# Replacements in a nanobody designed against a Verrucomicrobiota metallopeptidase

Target, a metallopeptidase family protein from Verrucomicrobiota (possibly one domain of it): MHPRLLRLAKTEVQRALERLPPEVREAAEECAVSFEDLAEALEGDDTLEEDILGLFEGFSRLDPLPGAPDEMPCIRLFLDSIWEHVGGNVRRYRREVRITWLHELGHYLGWGEEEVEALGLG

Starting nanobody: EVQLVESGGGLVQPGGSLRLSCAASGFTFDLFDWIGWVRRAPGKGEELVARISLGSRSTYYADSVKGRFTISADISKNTAYLQMNSLRVEDTAVYYCARRSGFVVAGEPLVIWGQGTLVTVSS

The site centres on a target strand, A32 to E36. Nearby helices contribute L6, K10, V13, Q14 and L17, along with the acidic E26, E29 and E30, and a proline-rich stretch from P66 to P73 completes the surface. The binder's CDR3 lies along the strand, joined to it by backbone hydrogen bonds.

All structures and binding outcomes here are computed, not measured. Numbering is sequential along each chain and follows no antibody scheme. Each variant is made from, and compared with, the template: the best design so far. Replacements are always in the binder.

## R100Y and F103S

Q: Might R100Y with F103S make this a weaker binder, or a stronger one?

A: Much weaker, by prediction. In the starting CDR3, R100 hydrogen-bonds to the backbone of target E29 and E30, while F103 rests against target V13, Q14, V33 and F35. The variant cannot be placed reliably. Losing either arginine's hydrogen-bond donors or the hydrophobic ring could be responsible. The starting design remains the template.

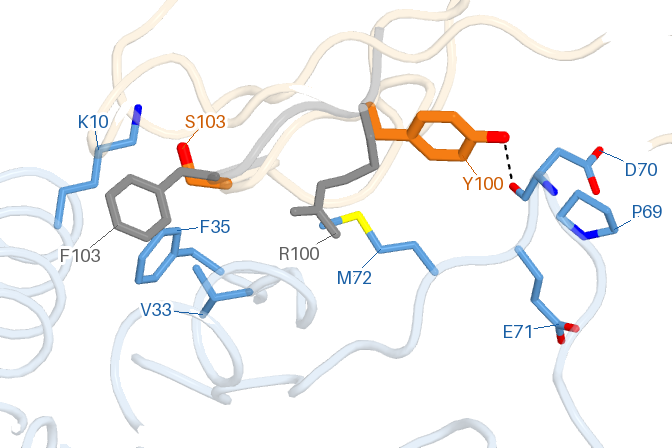
R100Y and F103S, with old side chains in gray, new ones in orange, and target residues including K10, V33, F35, P69 and M72 in blue. Each close-up shows one of several predicted models, with close polar atoms joined by dashes; a bond that most other predictions lack is treated as absent in the text.

## F32L and V105T

Q: Is binding enhanced by F32L with V105T?

A: Yes, predicted binding is enhanced. In CDR1, F32 lies against target Q14, whereas L32 only grazes target L17 and E29. In CDR3, threonine, similar in shape to valine, keeps the contact with target L6. Binder S56 gains contacts with target E26 and E29, while binder A106 loses its backbone bond to target F35. These mixed changes do not clearly explain the gain. Both replacements enter the template.

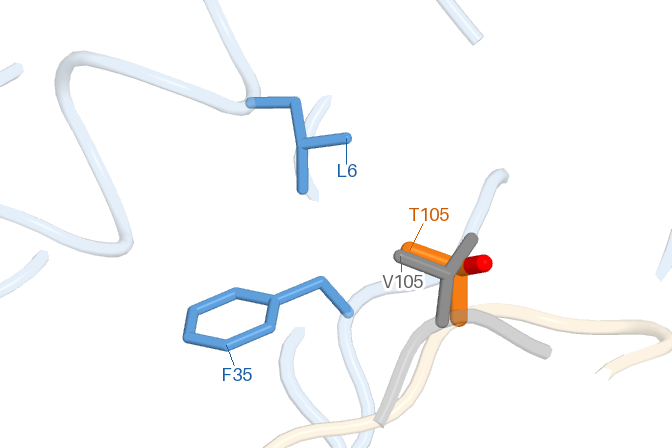
V105T beside target L6 and F35.

## F103R and V111Q

Q: Does F103R with V111Q improve binding?

A: No, it makes modelled binding far worse. In the template's CDR3, F103 meets target K10, V13, V33 and F35, and V111 meets target P69. No dependable pose emerges for the variant. Both replacements bring polar groups to largely nonpolar surfaces, and arginine may also be repelled by target K10.

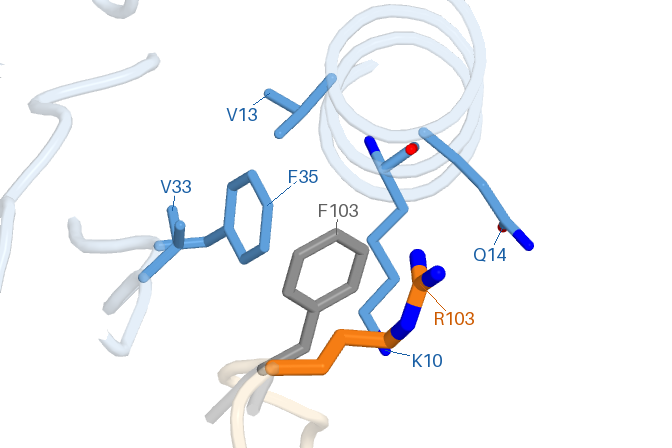
F103R, with the variant laid onto the template's pose, near target K10, V13, Q14, V33 and F35.

## S101A and F103L

Q: Do S101A and F103L make the binder stick better?

A: Yes, computed binding improves greatly. CDR3 position 101 only brushes target A32, as either serine or alanine. L103 keeps the ring's contacts with target V33 and F35 and trades K10 and V13 for Q14, so leucine appears to suit this hydrophobic patch. Binder R51 and R100 gain hydrogen bonds to the backbone of target G67 and P73, respectively. Neither replacement can be credited alone, and both join the template.

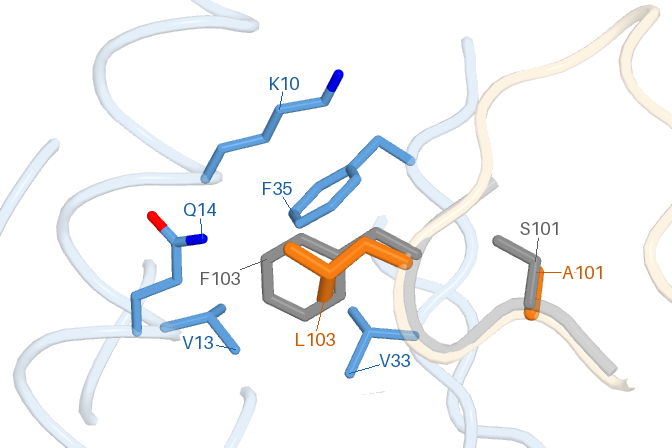
F103L and S101A with target K10, V13, Q14, V33 and F35.

## R100I and A106L

Q: Would R100I with A106L weaken or strengthen binding?

A: The pair is predicted to weaken it sharply. Binder R100 bonds to the backbone of target E30 and P73 and lies against A32, P69 and M72. Further along CDR3, A106 again has its backbone bond to target F35 in this template. The variant's placement is uncertain, but isoleucine could supply neither arginine's reach nor its side-chain hydrogen bonds.

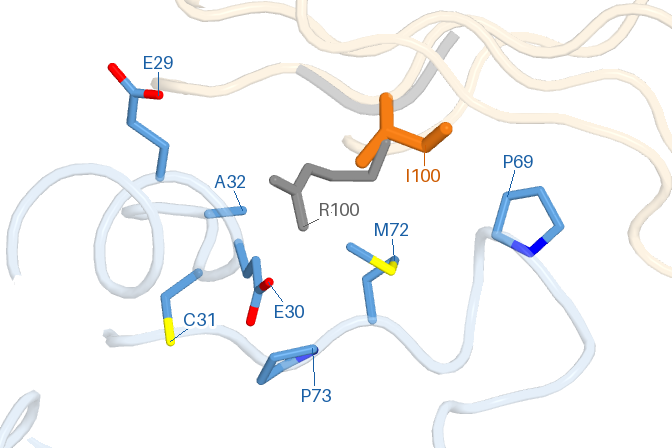
R100I among target E29, E30, A32, P69, M72 and P73.

## S53N and R100Y

Q: Is binding enhanced by the S53N and R100Y variant?

A: No, it is greatly diminished in the model. S53 in CDR2 has only a glancing contact with target E29, whereas binder R100 links the target's E30 region to its proline-rich stretch. That makes the arginine the likelier loss, although there is no trustworthy pose to check.

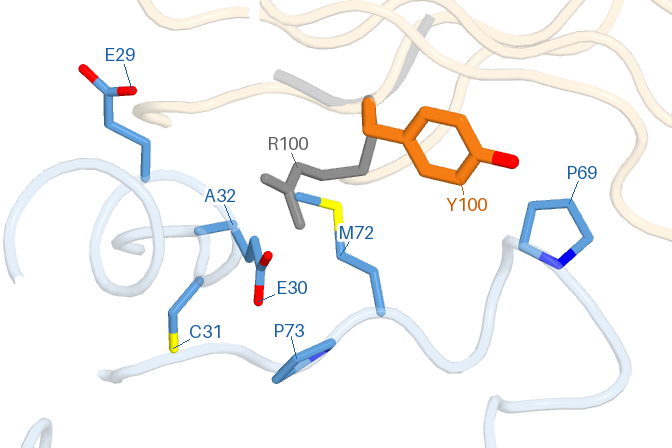
R100Y with target E29, E30, A32, P69, M72 and P73.

## L103F and V111D

Q: Does L103F with V111D improve binding?

A: No, predicted binding is much worse. F103 regains target K10 and V13 in place of Q14. Binder V111 sits against target P69 and D70, but D111 finds no lasting contact. The pose shifts, and binder W34 loses its hold on target E29 and E30. Repulsion between the new aspartate and target D70 is plausible, though the return to phenylalanine may contribute.

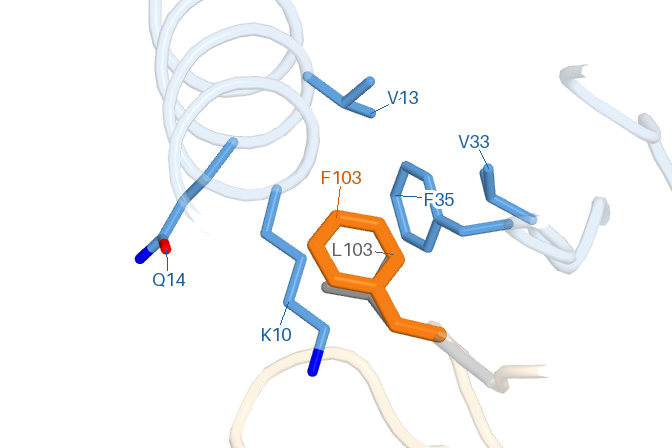
L103F near target K10, V13, Q14, V33 and F35.

## S56D, S58T and R100G

Q: In your view, do S56D, S58T and R100G make the binder stick better?

A: No, expected binding falls steeply. In CDR2, S56 and S58 skim target E29 and E26, respectively. The variant has no reliable pose, so the reasons are conjecture: glycine removes all of R100's side-chain contacts, and aspartate brings negative charge toward an acidic helix.

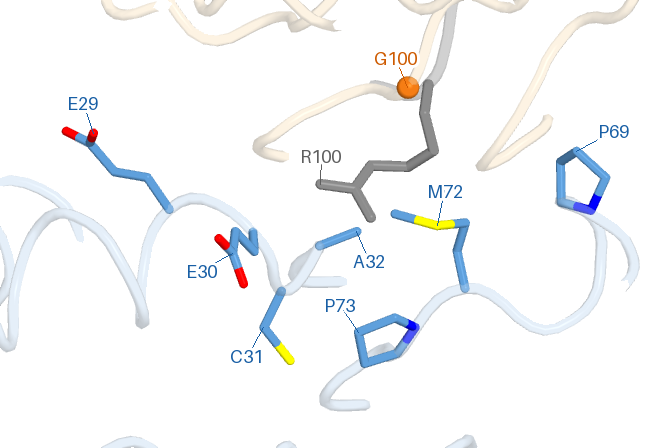
R100G beside target E29, E30, A32, P69, M72 and P73.

## S56V and R100K

Q: Could you tell me whether S56V with R100K gives a weaker or a stronger binder?

A: A far weaker one, in the prediction. Valine removes a CDR2 hydroxyl near target E29. Lysine keeps R100's charge but lacks the flat guanidinium group that can bond to several backbone carbonyls at once. The model cannot settle on a pose, which suggests, without isolating the cause, that charge alone is not enough at binder position 100.

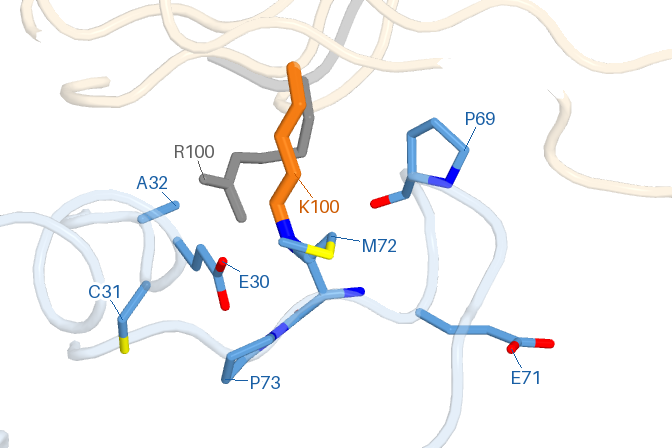
R100K with target E30, A32, P69, M72 and P73.

## R57G, L103F and A106P

Q: Is binding enhanced by R57G, L103F and A106P together?

A: Yes, modelled binding is enhanced. CDR2 position 57 has no stable target contact before or after. F103 exchanges target Q14 for K10 and V13 while keeping V33 and F35. P106 lacks alanine's backbone bond to target F35 but leans on E36, and may stiffen CDR3. Binder R100 swaps its bond to the backbone of target P73 for one to E29.

L103F has now appeared in both a loss and a gain, so its companions matter. All three replacements enter the template.

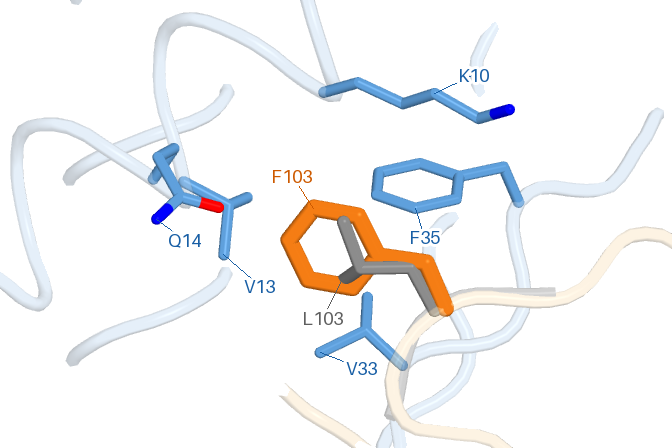
L103F among target K10, V13, Q14, V33 and F35.

## R51S and R100N

Q: Does R51S with R100N improve binding?

A: No, it makes computed binding far worse. R51 in CDR2 bonds to the backbone of target G67, R100 bonds to that of target E29 and E30, and both touch target M72. The variant yields no convincing pose. Serine and asparagine can form hydrogen bonds, but are probably too short to make these.

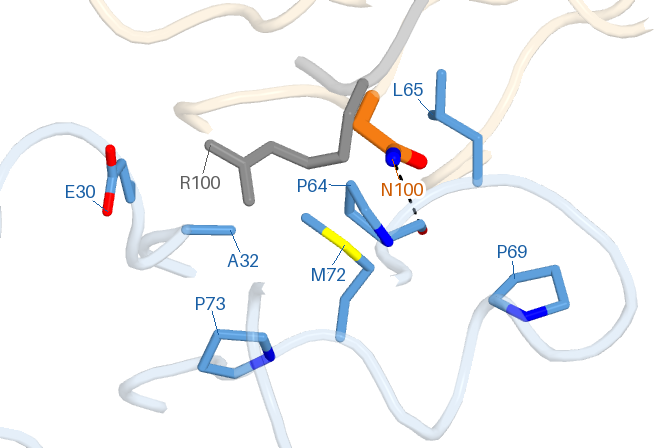
R100N near target E30, A32, P69, M72 and P73.

## R51W and A98N

Q: Would you expect R51W and A98N to make the binder stick better?

A: No, predicted binding is much poorer. W51 lies against target P69 and M72 but lacks arginine's bond to G67. In CDR3, N98 touches target P69 as alanine does. Framework L48 loses target A68. The missing hydrogen bond, or a polar amide pressed against a proline ring, may outweigh tryptophan's added contact.

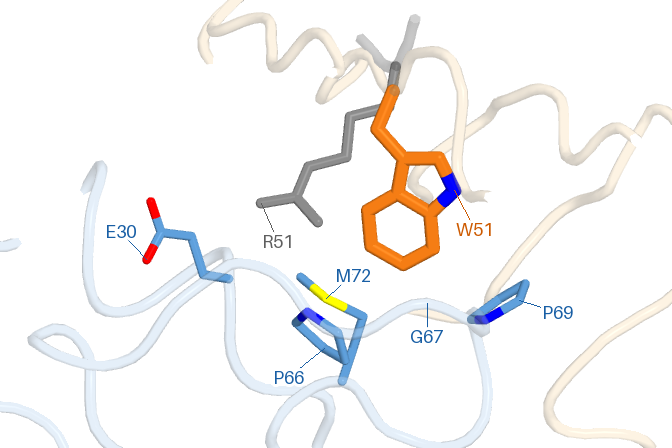
R51W with target E30, P66, G67, P69 and M72.

## R51Q and A101I

Q: Might R51Q with A101I leave the binder weaker, or stronger?

A: Far weaker, as modelled. Q51 gives up target G67 and M72 and only grazes L65 and A68. I101 brushes target L62 instead of A32. The pose shifts: binder D30 gains a salt bridge to target K10, while binder W34 and S58 lose hydrogen bonds to the acidic helix. Either the lost arginine or the extra CDR3 bulk could drive this movement.

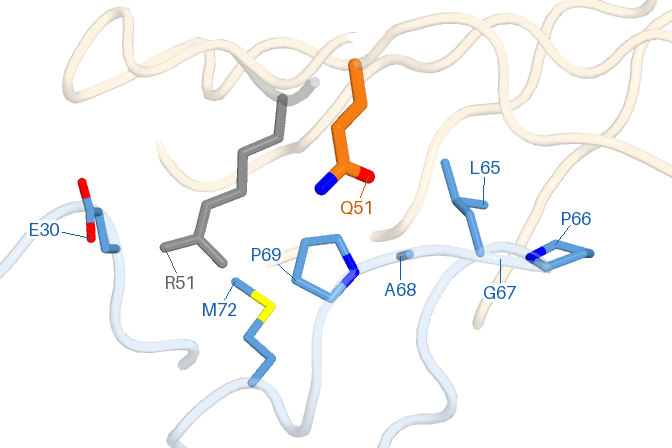
R51Q beside target L65, G67, A68, P69 and M72.

## L32F, R100Y and V104I

Q: Is binding enhanced by L32F, R100Y and V104I?

A: No, the prediction is greatly diminished binding. Binder F32 settles against target Q14 again, and I104 preserves valine's backbone bonds to target V33 and F35. Y100 still touches target P69 and M72, but loses A32 and the hydrogen bonds to E29 and E30. Binder R51 also loses its bond to target G67. These missing bonds are a likely cost.

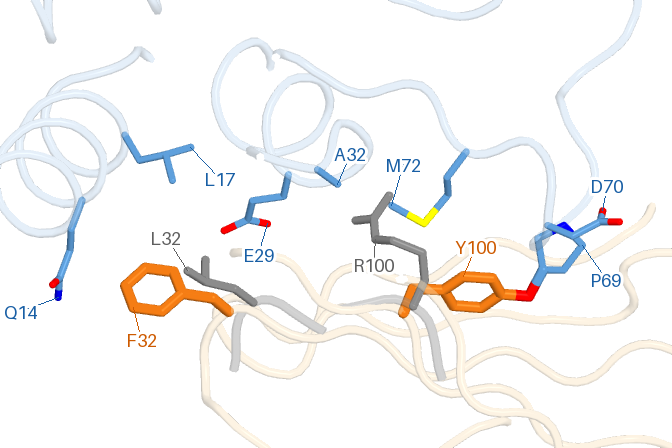
R100Y and L32F with target Q14, L17, E29, A32, P69 and M72.

## F103S and T105Y

Q: Does F103S with T105Y improve binding?

A: No, expected binding is far worse. S103 scarcely reaches target V33 and F35, and loses K10 and V13. Y105 keeps threonine's contact with target L6 and extends to K10 and F35. A ring at binder position 105 apparently cannot make up for the one removed at 103.

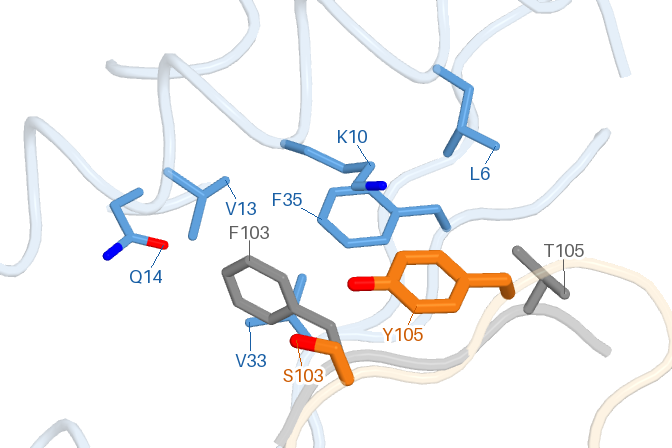
F103S and T105Y near target L6, K10, V13, V33 and F35.

## R100W and F103E

Q: Do R100W and F103E help the binder stick?

A: No, computed binding drops heavily. The variant cannot be positioned with confidence. Tryptophan is unlikely to reproduce R100's bonds to target E29 and E30, and glutamate would put a charge where F103 covers target V13, V33 and F35.

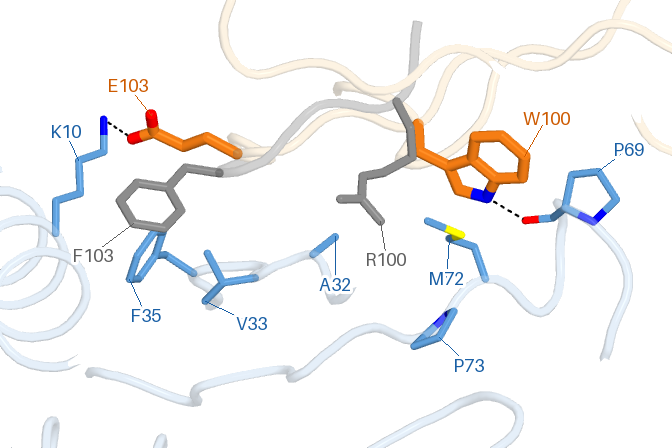
R100W and F103E with target K10, A32, V33, F35, P69 and M72.

## L32N and V111H

Q: Can you tell me whether L32N with V111H weakens or strengthens the binder?

A: It weakens predicted binding greatly. N32 turns a faint contact with target Q14 into a hydrogen bond. H111 keeps valine's contacts with target P69 and D70 and adds bonds to their backbone. However, binder R51 loses target G67 and M72, and binder L48 loses target A68. The larger histidine may unsettle the fit along this stretch, costing more than the new bonds return.

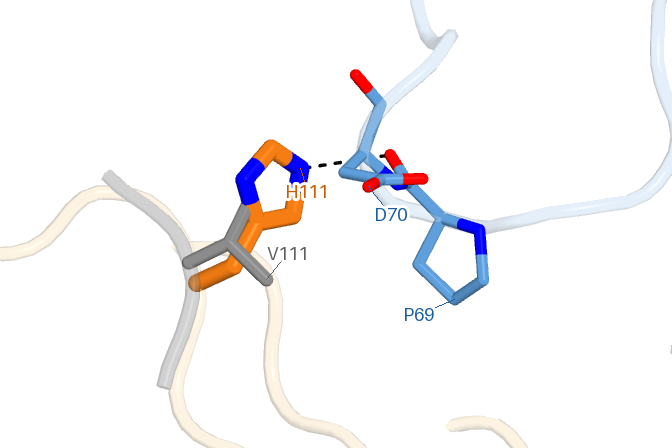
V111H beside target P69 and D70.

## W34E, R51F and S56G

Q: Is binding enhanced by W34E, R51F and S56G?

A: No, it is much diminished in the model. In CDR1, W34 bonds to the backbone of target E29 and rests on E30 and M72. E34 hardly reaches them, and its charge probably suits the acidic helix poorly. F51 touches target P69 in place of G67 and M72. G56 gains a backbone bond to target E29, which seems too little to compensate.

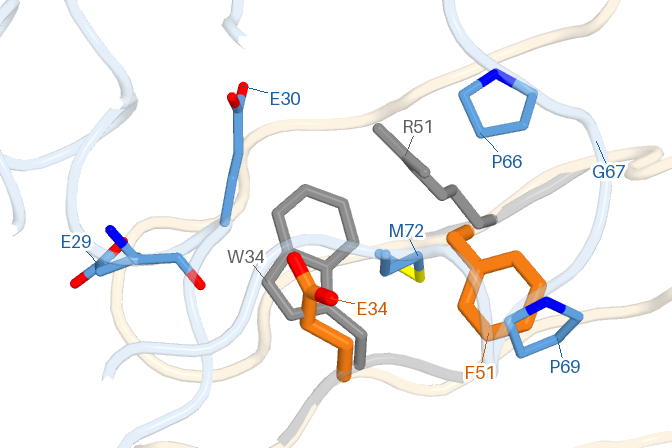
W34E and R51F with target E29, E30, G67, P69 and M72.

## The resulting design

The best design comes from the R57G, L103F and A106P variant, and is predicted to bind far better than the start. Its net replacements are F32L, R57G, S101A, V105T and A106P, with position 103 back at phenylalanine.

Final nanobody: EVQLVESGGGLVQPGGSLRLSCAASGFTFDLLDWIGWVRRAPGKGEELVARISLGSGSTYYADSVKGRFTISADISKNTAYLQMNSLRVEDTAVYYCARRAGFVTPGEPLVIWGQGTLVTVSS

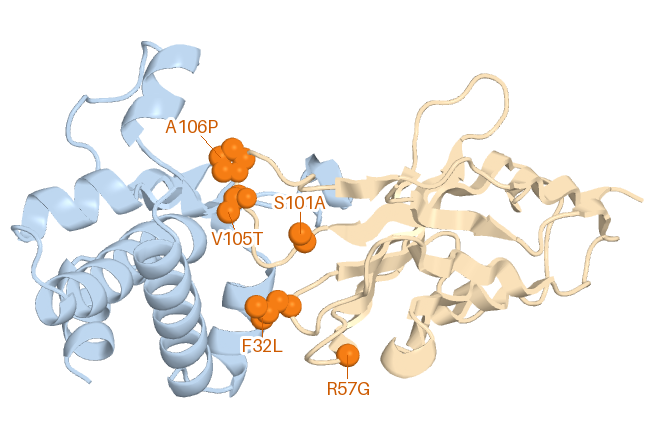
The whole final complex, with the target in pale blue, the binder in pale orange, and side chains that differ from the start as orange spheres.

## What this target wants from a binder

The predictions favor a CDR3 whose G102 and V104 pair with the target strand through their backbones. Between them, position 103 should be hydrophobic, phenylalanine or leucine, to cover target V33 and F35. Arginine is favored at binder positions 100 and 51, where it reaches the target backbone at E29 and E30, and at G67, respectively. Every variant replacing either arginine fares far worse.

The favored designs also keep binder W34 against target E30 and M72, and compact nonpolar side chains at binder 98 and 111 against target P69. Binder positions 32, 57, 101, 105 and 106 accept some change.

The predictions argue against serine or a charged residue at binder 103, polar replacements at 111, and acidic side chains facing target E29, E30 or D70. Because every variant combines replacements, these preferences are inferred from recurring patterns.